Nanobody mutations against a DUF5666 domain-containing protein

A glutamate on one of the target's strands offers a binder both a backbone to pair with and a charged side chain. It belongs to a DUF5666 domain-containing protein from Hyalangium minutum, approached here by a nanobody. All structures and effects on binding are computed rather than measured, and may be mistaken.

Target sequence: MGPGSVVRQSAPNTEVFQGTLRALEGDRMRMVDANGYVYEFGVGQQTRIMGPEGESVSPQSLREGMPVRIVTQPGGTENEVVTLQAFNPVSASSQ

Starting nanobody: DVQLVESGGGLVHPGGSLRLSCAASGRTFSIHAMGWFRQAPGKDREFVAAIRWRGSIKYYADSVQGRFTISRDNDKNSVYLQMNSLKPEDTAVYYCAAKVPANNRLPESEYNYWGRGTQVTVSS

Predicted structure:
């Protein structure tokens, strides 16, 4: 193995969560799933925050009530979220 | 082959606090999540809170979010439920539960190991 050889990675070992955004404050986020459970995740500087088309968006563009899809990495730390994708709300109150 | 023992229940006034503990033994390396359910007289058992056995993802029922905090101590194979701002509606038998899945696909998989429960009574 020479310089530049690829180290094998655990590519498919992620978990996916879906719900509605309740809060994103500093290094924490909360989400409510379809059963009404509130999830609390750690988020960090490396967390990729995306809009409906997968485009990078600022955290300030996210609002409570947006549908979200959360991808986490296994064996993580307090900042386990790899990606947070937010979608347009299903309700007519998006203005 | 996982055994769960709860402790810390009791009688407390409204607005008070109580800390429940649950110690796990047996095949604890197979646990994917641990948590708490409760059952009041005449009601169905309901989910309260849970924590992943690895990482720090926590789950709460909406009715307790902000008042209850779940935590884990790896050295003691234990989980704890800190209950603050207690209300009479929190009166129930609290059960520790563990998720030890045969099929590790979803976080909503069945909790299949249960403790005997500990009574919490919130009364003036």
């Amino acid at each position: 193995m020479g310089p530049g050889s690829v180290v094998r990675q655990s590519a498919p070992n992620t978990e996916v969560f879906q719900g509605t955004l309740r809060a994103l404050e500093g290094d924490r986020m909360r989400m409510v799933d379809a059963n009404g459970y509130v999830y609390e995740f750690g988020v960090g500087q490396q967390t990729r925050i995306m809009g409906p088309e997968g485009e990078s968006v600022s955290p300030q563009s996210l609002r409570e009530g947006m549908p979200v899809r959360i991808v986490t990495q296994p064996g993580g730390t307090e900042n386990e979220v790899v990606t947070l994708q937010a979608f347009n709300p299903v309700s007519a109150s998006s203005q | 082959d996982v055994q769960l023992v709860e402790s810390g229940g009791g009688l407390v006034h409204p607005g008070g606090s109580l800390r429940l503990s649950c110690a796990a033994s047996g095949r604890t390396f197979s646990i994917h999540a641990m948590g708490w359910f409760r059952q009041a007289p005449g009601k169905d058992r309901e989910f309260v809170a849970a924590i992943r056995w690895r990482g720090s993802i926590k789950y709460y029922a909406d009715s307790v979010q902000g008042r209850f905090t779940i935590s884990r101590d790896n050295d003691k194979n234990s989980v704890y439920l800190q209950m603050n701002s207690l209300k009479p509606e929190d009166t129930a038998v609290y059960y520790c539960a563990a998720k030890v899945p045969a099929n590790n696909r979803l976080p909503e998989s069945e909790y299949n190991y249960w403790g005997r429960g500990t009574q919490v009574t919130v009364s003036s």

Numbering runs sequentially along each chain, not by an antibody scheme. The glutamate is target Glu40, which forms a backbone-to-backbone hydrogen bond with binder Lys58, as target Val38 does with binder Tyr60. Binder Arg52 and Asp62 add salt bridges to target Glu15 and Arg22, respectively. Each variant is built on and compared with the template, the best design so far.

What does I57W in CDR2 do? The variant ranks worse. Binder Ile57 nestles against target Phe17, Phe41, Thr72 and Glu80, whereas the tryptophan variant cannot be placed reliably. The patch is partly hydrophobic, but an indole ring may be too bulky for it.

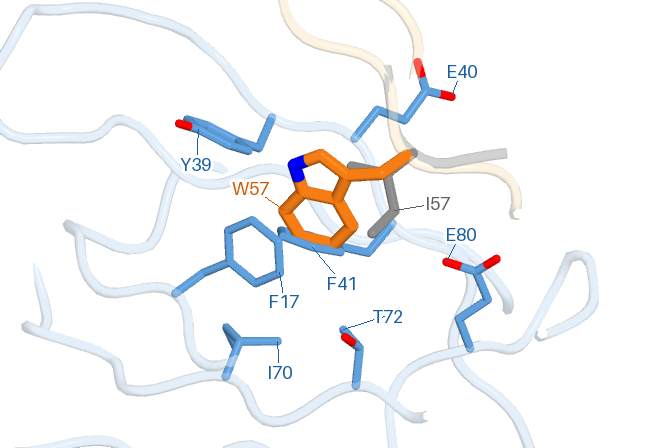
I57W laid onto the template's pose, with the old side chain gray, the new one orange and target residues, including Phe17, Phe41 and Thr72, blue. Only one of the repeated predictions is pictured each time, with dashes for its possible hydrogen bonds; only those that persist from model to model count as bonds in the text.

How do S56I in CDR2 and P107G in CDR3 fare together? They come out behind in the prediction. The backbone of binder Ser56 hydrogen-bonds to target Glu80, while binder Pro107 has no lasting contact. With both replaced, the binding mode is uncertain, and either mutation could be responsible.

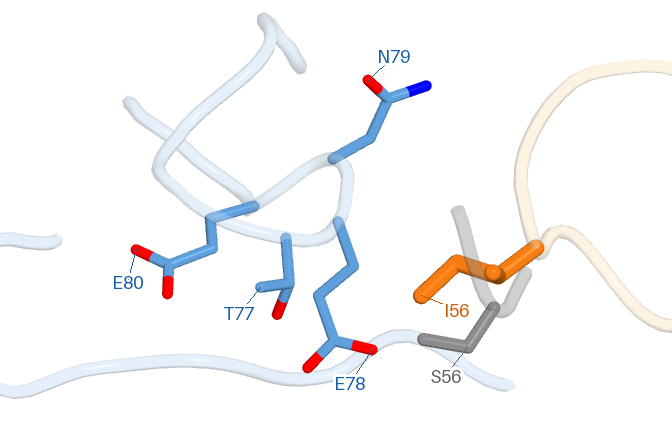
S56I beside target Thr77, Glu78, Asn79 and Glu80.

What about K58H in CDR2? It scores below the template. Binder Lys58 pairs with target Glu40 through its backbone, which histidine could also do, yet no dependable complex emerges. A long, positive side chain may suit this acidic neighbor better than a mostly neutral ring.

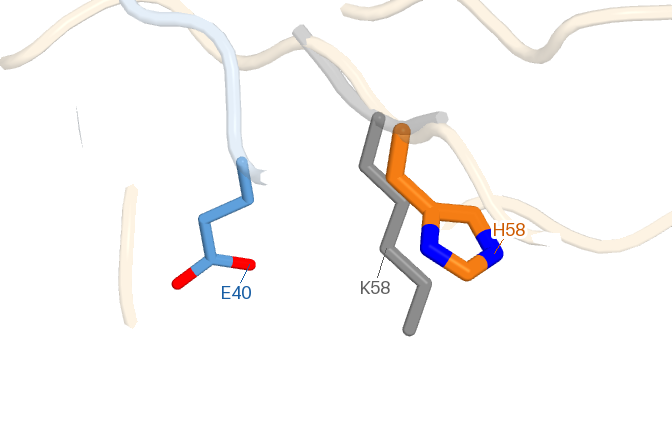
K58H next to target Glu40.

Where does a variant with S56F, I57A and P107H land? It ranks worse. Alanine removes most of the side chain that binder Ile57 rests on target Phe17 and Phe41, phenylalanine adds bulk next door, and the nanobody finds no settled position. Lost packing is plausible, but none of the mutations is isolated.

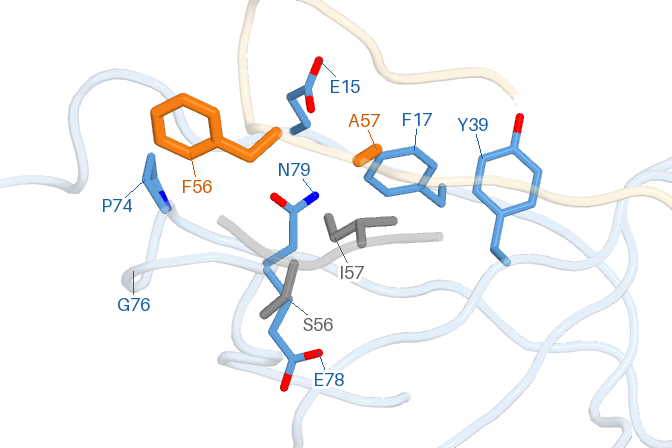
I57A and S56F among target residues including Phe17, Tyr39, Glu78 and Asn79.

What follows from R54P in CDR2? The variant comes out about level, so the template stays. Binder Arg54 only grazes target Glu80, and proline keeps no regular contact. The nanobody shifts, its Gln65 gaining a hydrogen bond to target Arg30 while its Ile57 leaves target Glu80. These changes may offset each other.

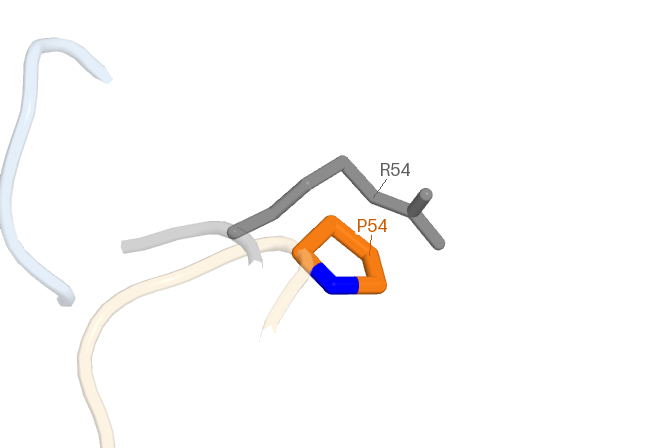
R54P, with no target residue near enough to draw.

How does the combination of S56R, R105K and P107G compare? It falls behind in the prediction. Of the three binder residues, only Ser56 consistently engages the target, at Glu80, and the variant's placement is unclear. Arginine might seem suited to an acidic loop, but its size, or the extra flexibility of glycine in CDR3, could outweigh that attraction.

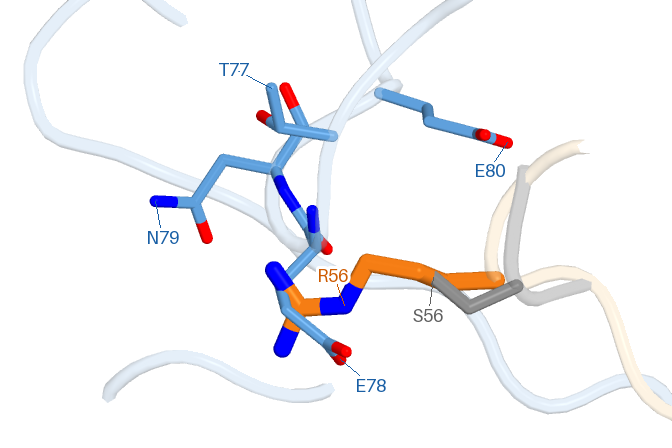
S56R laid onto the template's pose, by target Thr77, Glu78, Asn79 and Glu80.

What happens with K58F? The variant ranks below the template. No trustworthy structure shows whether the backbone bond to target Glu40 survives. Phenylalanine generally suits strands, so this result, taken with histidine's, suggests that lysine's charge or flexibility matters.

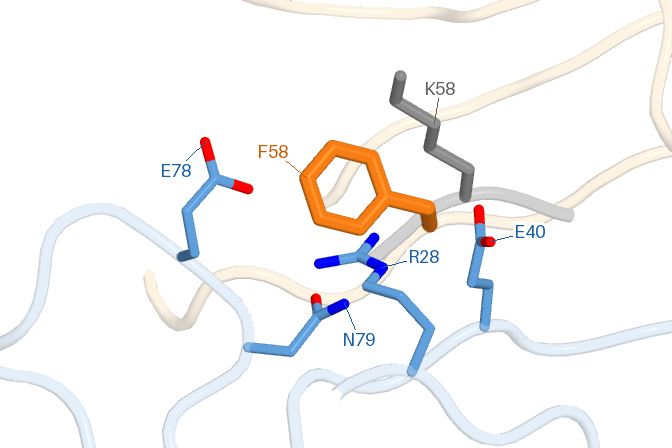
K58F with target Arg28, Glu40, Glu78 and Asn79.

What is the effect of R52N in CDR2? It scores below the template. Binder Arg52 forms a salt bridge with target Glu15, and the asparagine variant has no well-defined docking position. Short and neutral, asparagine cannot supply that charge pair, which is the likely cost.

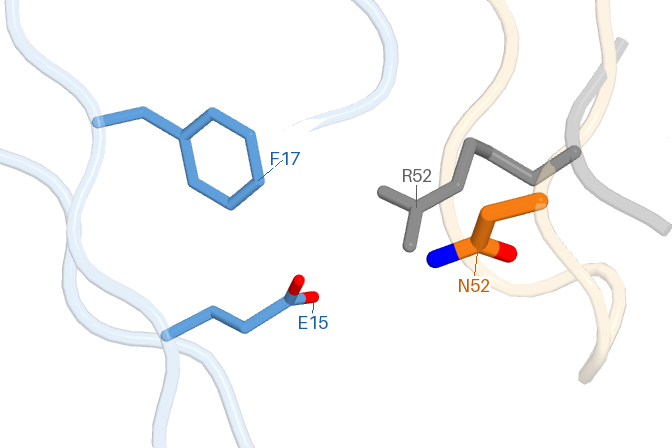
R52N near target Glu15 and Phe17.

How do K58E and Y59F perform as a pair? They rank worse. Binder Lys58 and Tyr59 lie along target Glu40 and Tyr39, respectively, but the variant's contacts cannot be assigned. Repulsion between glutamates would fit the other results at position 58, although losing the tyrosine hydroxyl may also count.

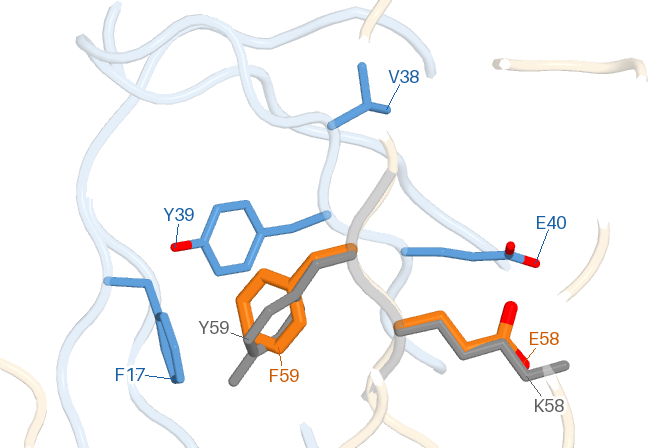
K58E and Y59F laid onto the template's pose, with target Phe17, Val38, Tyr39 and Glu40.

What does P107I do on its own? It comes out behind in the prediction. Binder Pro107 has no stable partner on the target and the variant cannot be located with confidence, so contacts offer no explanation. Proline's rigid ring may help shape CDR3, consistent with the variants carrying glycine or histidine here.

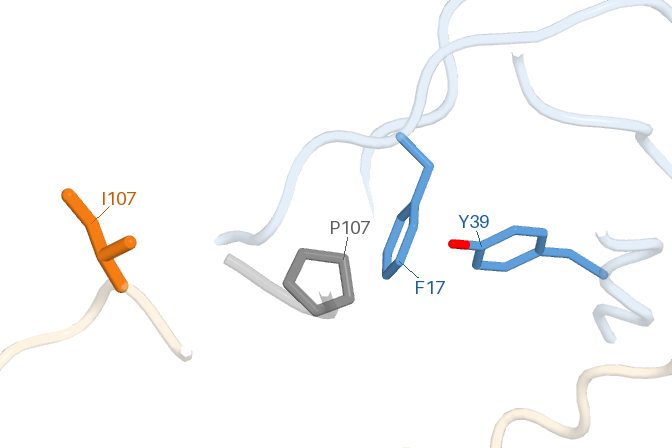
P107I laid onto the template's pose, near target Phe17 and Tyr39.

What comes of H32F in CDR1 with E110D in CDR3? This variant ranks better and becomes the template. Neither original residue holds a contact, whereas binder Phe32 brushes target Gly4 and binder Asp110 just reaches target Gly2. In the framework, binder Gln65 gains a hydrogen bond to target Arg22. Such faint direct contacts suggest an indirect benefit, which cannot be assigned to either mutation.

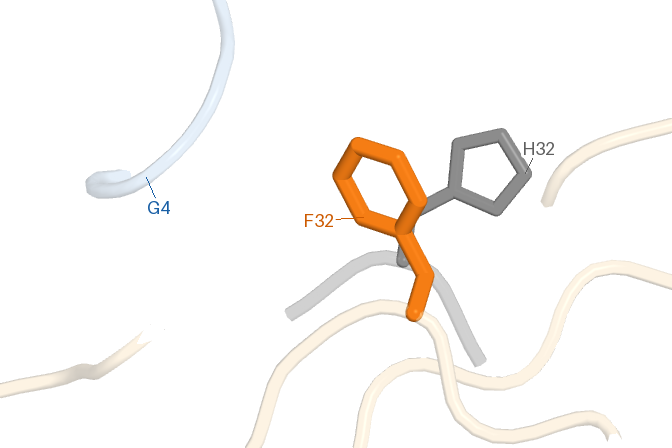
H32F beside target Gly4.

How does adding M34L, N103D and Y111F turn out? The variant scores above the template, and all three mutations carry forward. Binder positions 34 in CDR1 and 103 in CDR3 lack persistent contacts before and after, and position 111 loses a glancing touch on target Pro3. The contacts do not explain the gain.

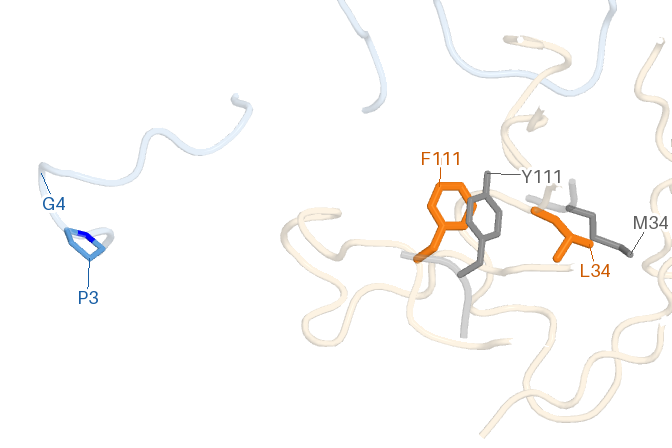
Y111F and M34L, with target Pro3 and Gly4.

What does S56I do alone on this template? It ranks far worse. Binder Ser56 here hydrogen-bonds to the backbone of target Thr77 and, through its own backbone, to target Glu80. Isoleucine instead leans on target Thr77 and Glu78, and the nanobody moves. Nonpolar bulk seems a poor substitute for a small hydroxyl against this polar loop.

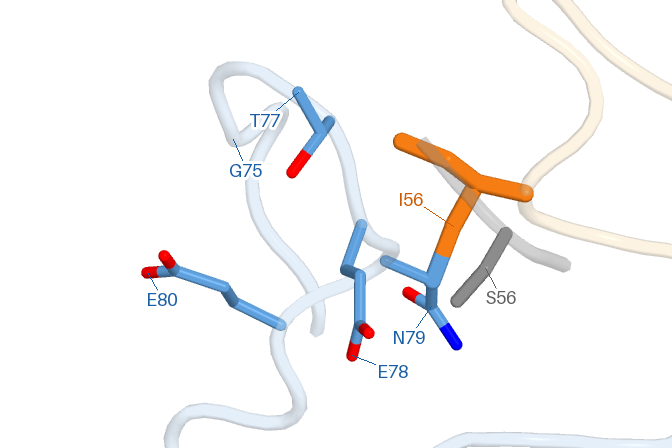
S56I with target residues including Thr77, Glu78 and Glu80.

Where do R52D, I57S and K58E leave the design? It comes out far behind in the prediction. The original CDR2 residues supply the salt bridge to target Glu15, packing against target Phe17, Tyr39 and Phe41, and backbone pairing with target Glu40. No convincing complex remains. Acids facing acids and a polar serine facing aromatic rings are all plausible costs, though their shares are unknown.

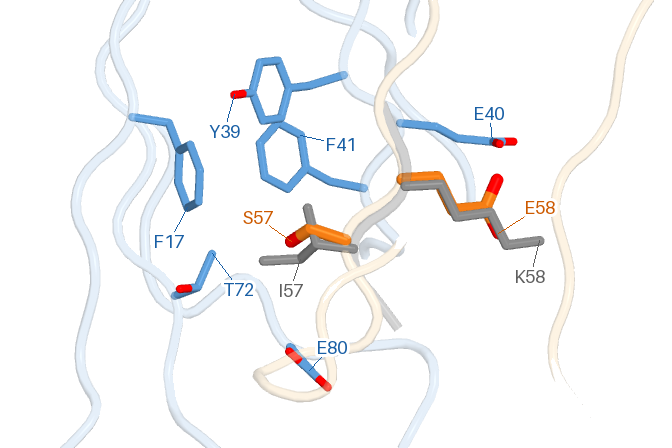
I57S and K58E laid onto the template's pose, among target residues including Phe17, Tyr39, Glu40 and Phe41.

How does T28I in CDR1 fare? It scores below the template. Neither threonine nor isoleucine stays in touch with the target, but the nanobody repositions and its Ser56 loses the backbone hydrogen bond to target Glu80. A change in CDR1 may thus be felt in CDR2, by a route the contacts do not reveal.

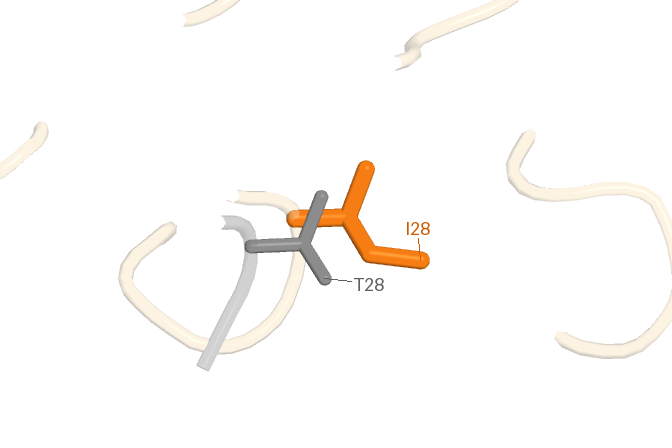
T28I, with no target residue within drawing range.

What about A33L, also in CDR1? The variant comes out ahead in the prediction and takes over as the template. Neither side chain makes sustained contact with the target, though binder Gln65 gains a hydrogen bond to target Arg30. The larger leucine may fill space among the nanobody's own loops and steady its binding face.

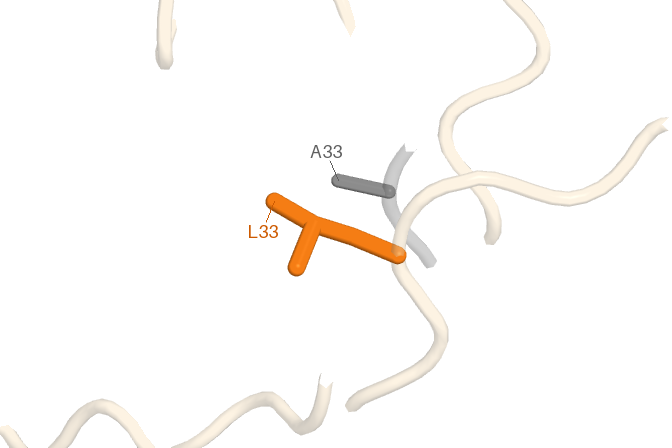
A33L, with no target residue close enough to show.

How does S56I behave with Leu33 in place? It scores far below the template. Binder Ser56 now hydrogen-bonds to the backbone of target Glu78, and to target Glu80 through both its backbone and its side chain. Isoleucine merely rests against target Glu78 and Asn79. Binder Asn104 and Leu106 gain packing on target Tyr39 and Tyr37, respectively, but apparently too little to replace those bonds.

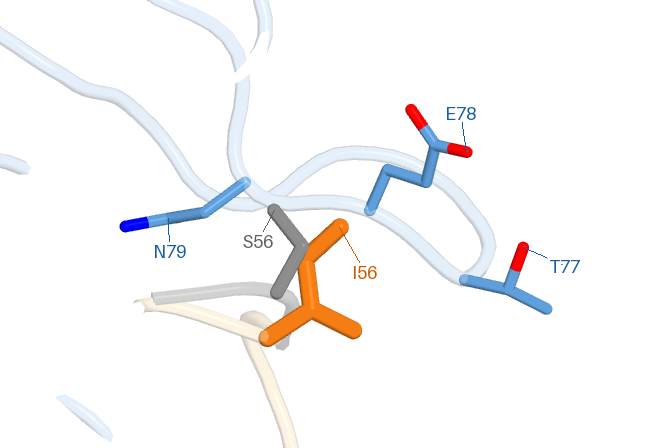
S56I with the template laid onto the variant's pose, beside target Thr77, Glu78 and Asn79.

The best design overall is therefore the template carrying H32F, A33L, M34L, N103D, E110D and Y111F. It ranks far better than the starting nanobody, and its interface is predicted with moderate confidence.

Final sequence: DVQLVESGGGLVHPGGSLRLSCAASGRTFSIFLLGWFRQAPGKDREFVAAIRWRGSIKYYADSVQGRFTISRDNDKNSVYLQMNSLKPEDTAVYYCAAKVPADNRLPESDFNYWGRGTQVTVSS

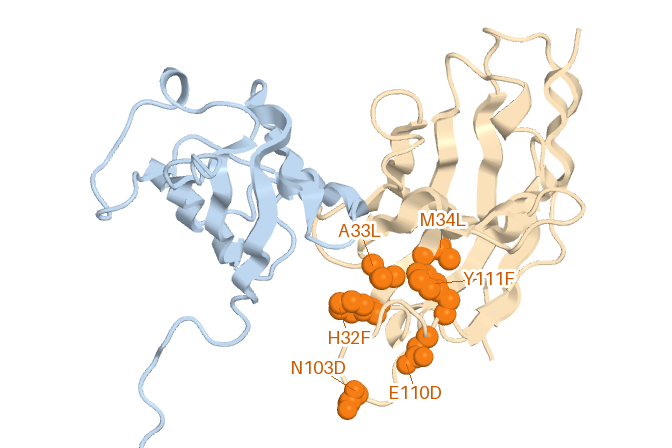
The whole final complex, with the target pale blue, the binder pale orange and side chains that differ from the start as orange spheres.

The predictions favor a binder that lays CDR2 and the adjoining framework along the target's strand, pairing the backbones of binder Lys58 and Tyr60 with target Glu40 and Val38. Complementary charges surround this pairing: binder Arg52, Lys58 and Asp62 form salt bridges with target Glu15, Glu40 and Arg22, respectively. Binder position 57 appears to need a medium-sized hydrophobic side chain against target Phe17 and Phe41, and position 56 a small hydrogen-bonding one against target Glu78 and Glu80. Binder Phe47 and Tyr59 provide aromatic packing on target Tyr37 and Tyr39, while binder Gln65 hydrogen-bonds to target Arg30.

The same predictions argue against bulk at binder position 56, tryptophan at 57, losing the positive side chains at 52 or 58, isoleucine at 28 and replacing Pro107. They favor keeping the CDR2 contacts intact and seeking gains in CDR1 and CDR3, where the retained mutations touch the target lightly or not at all.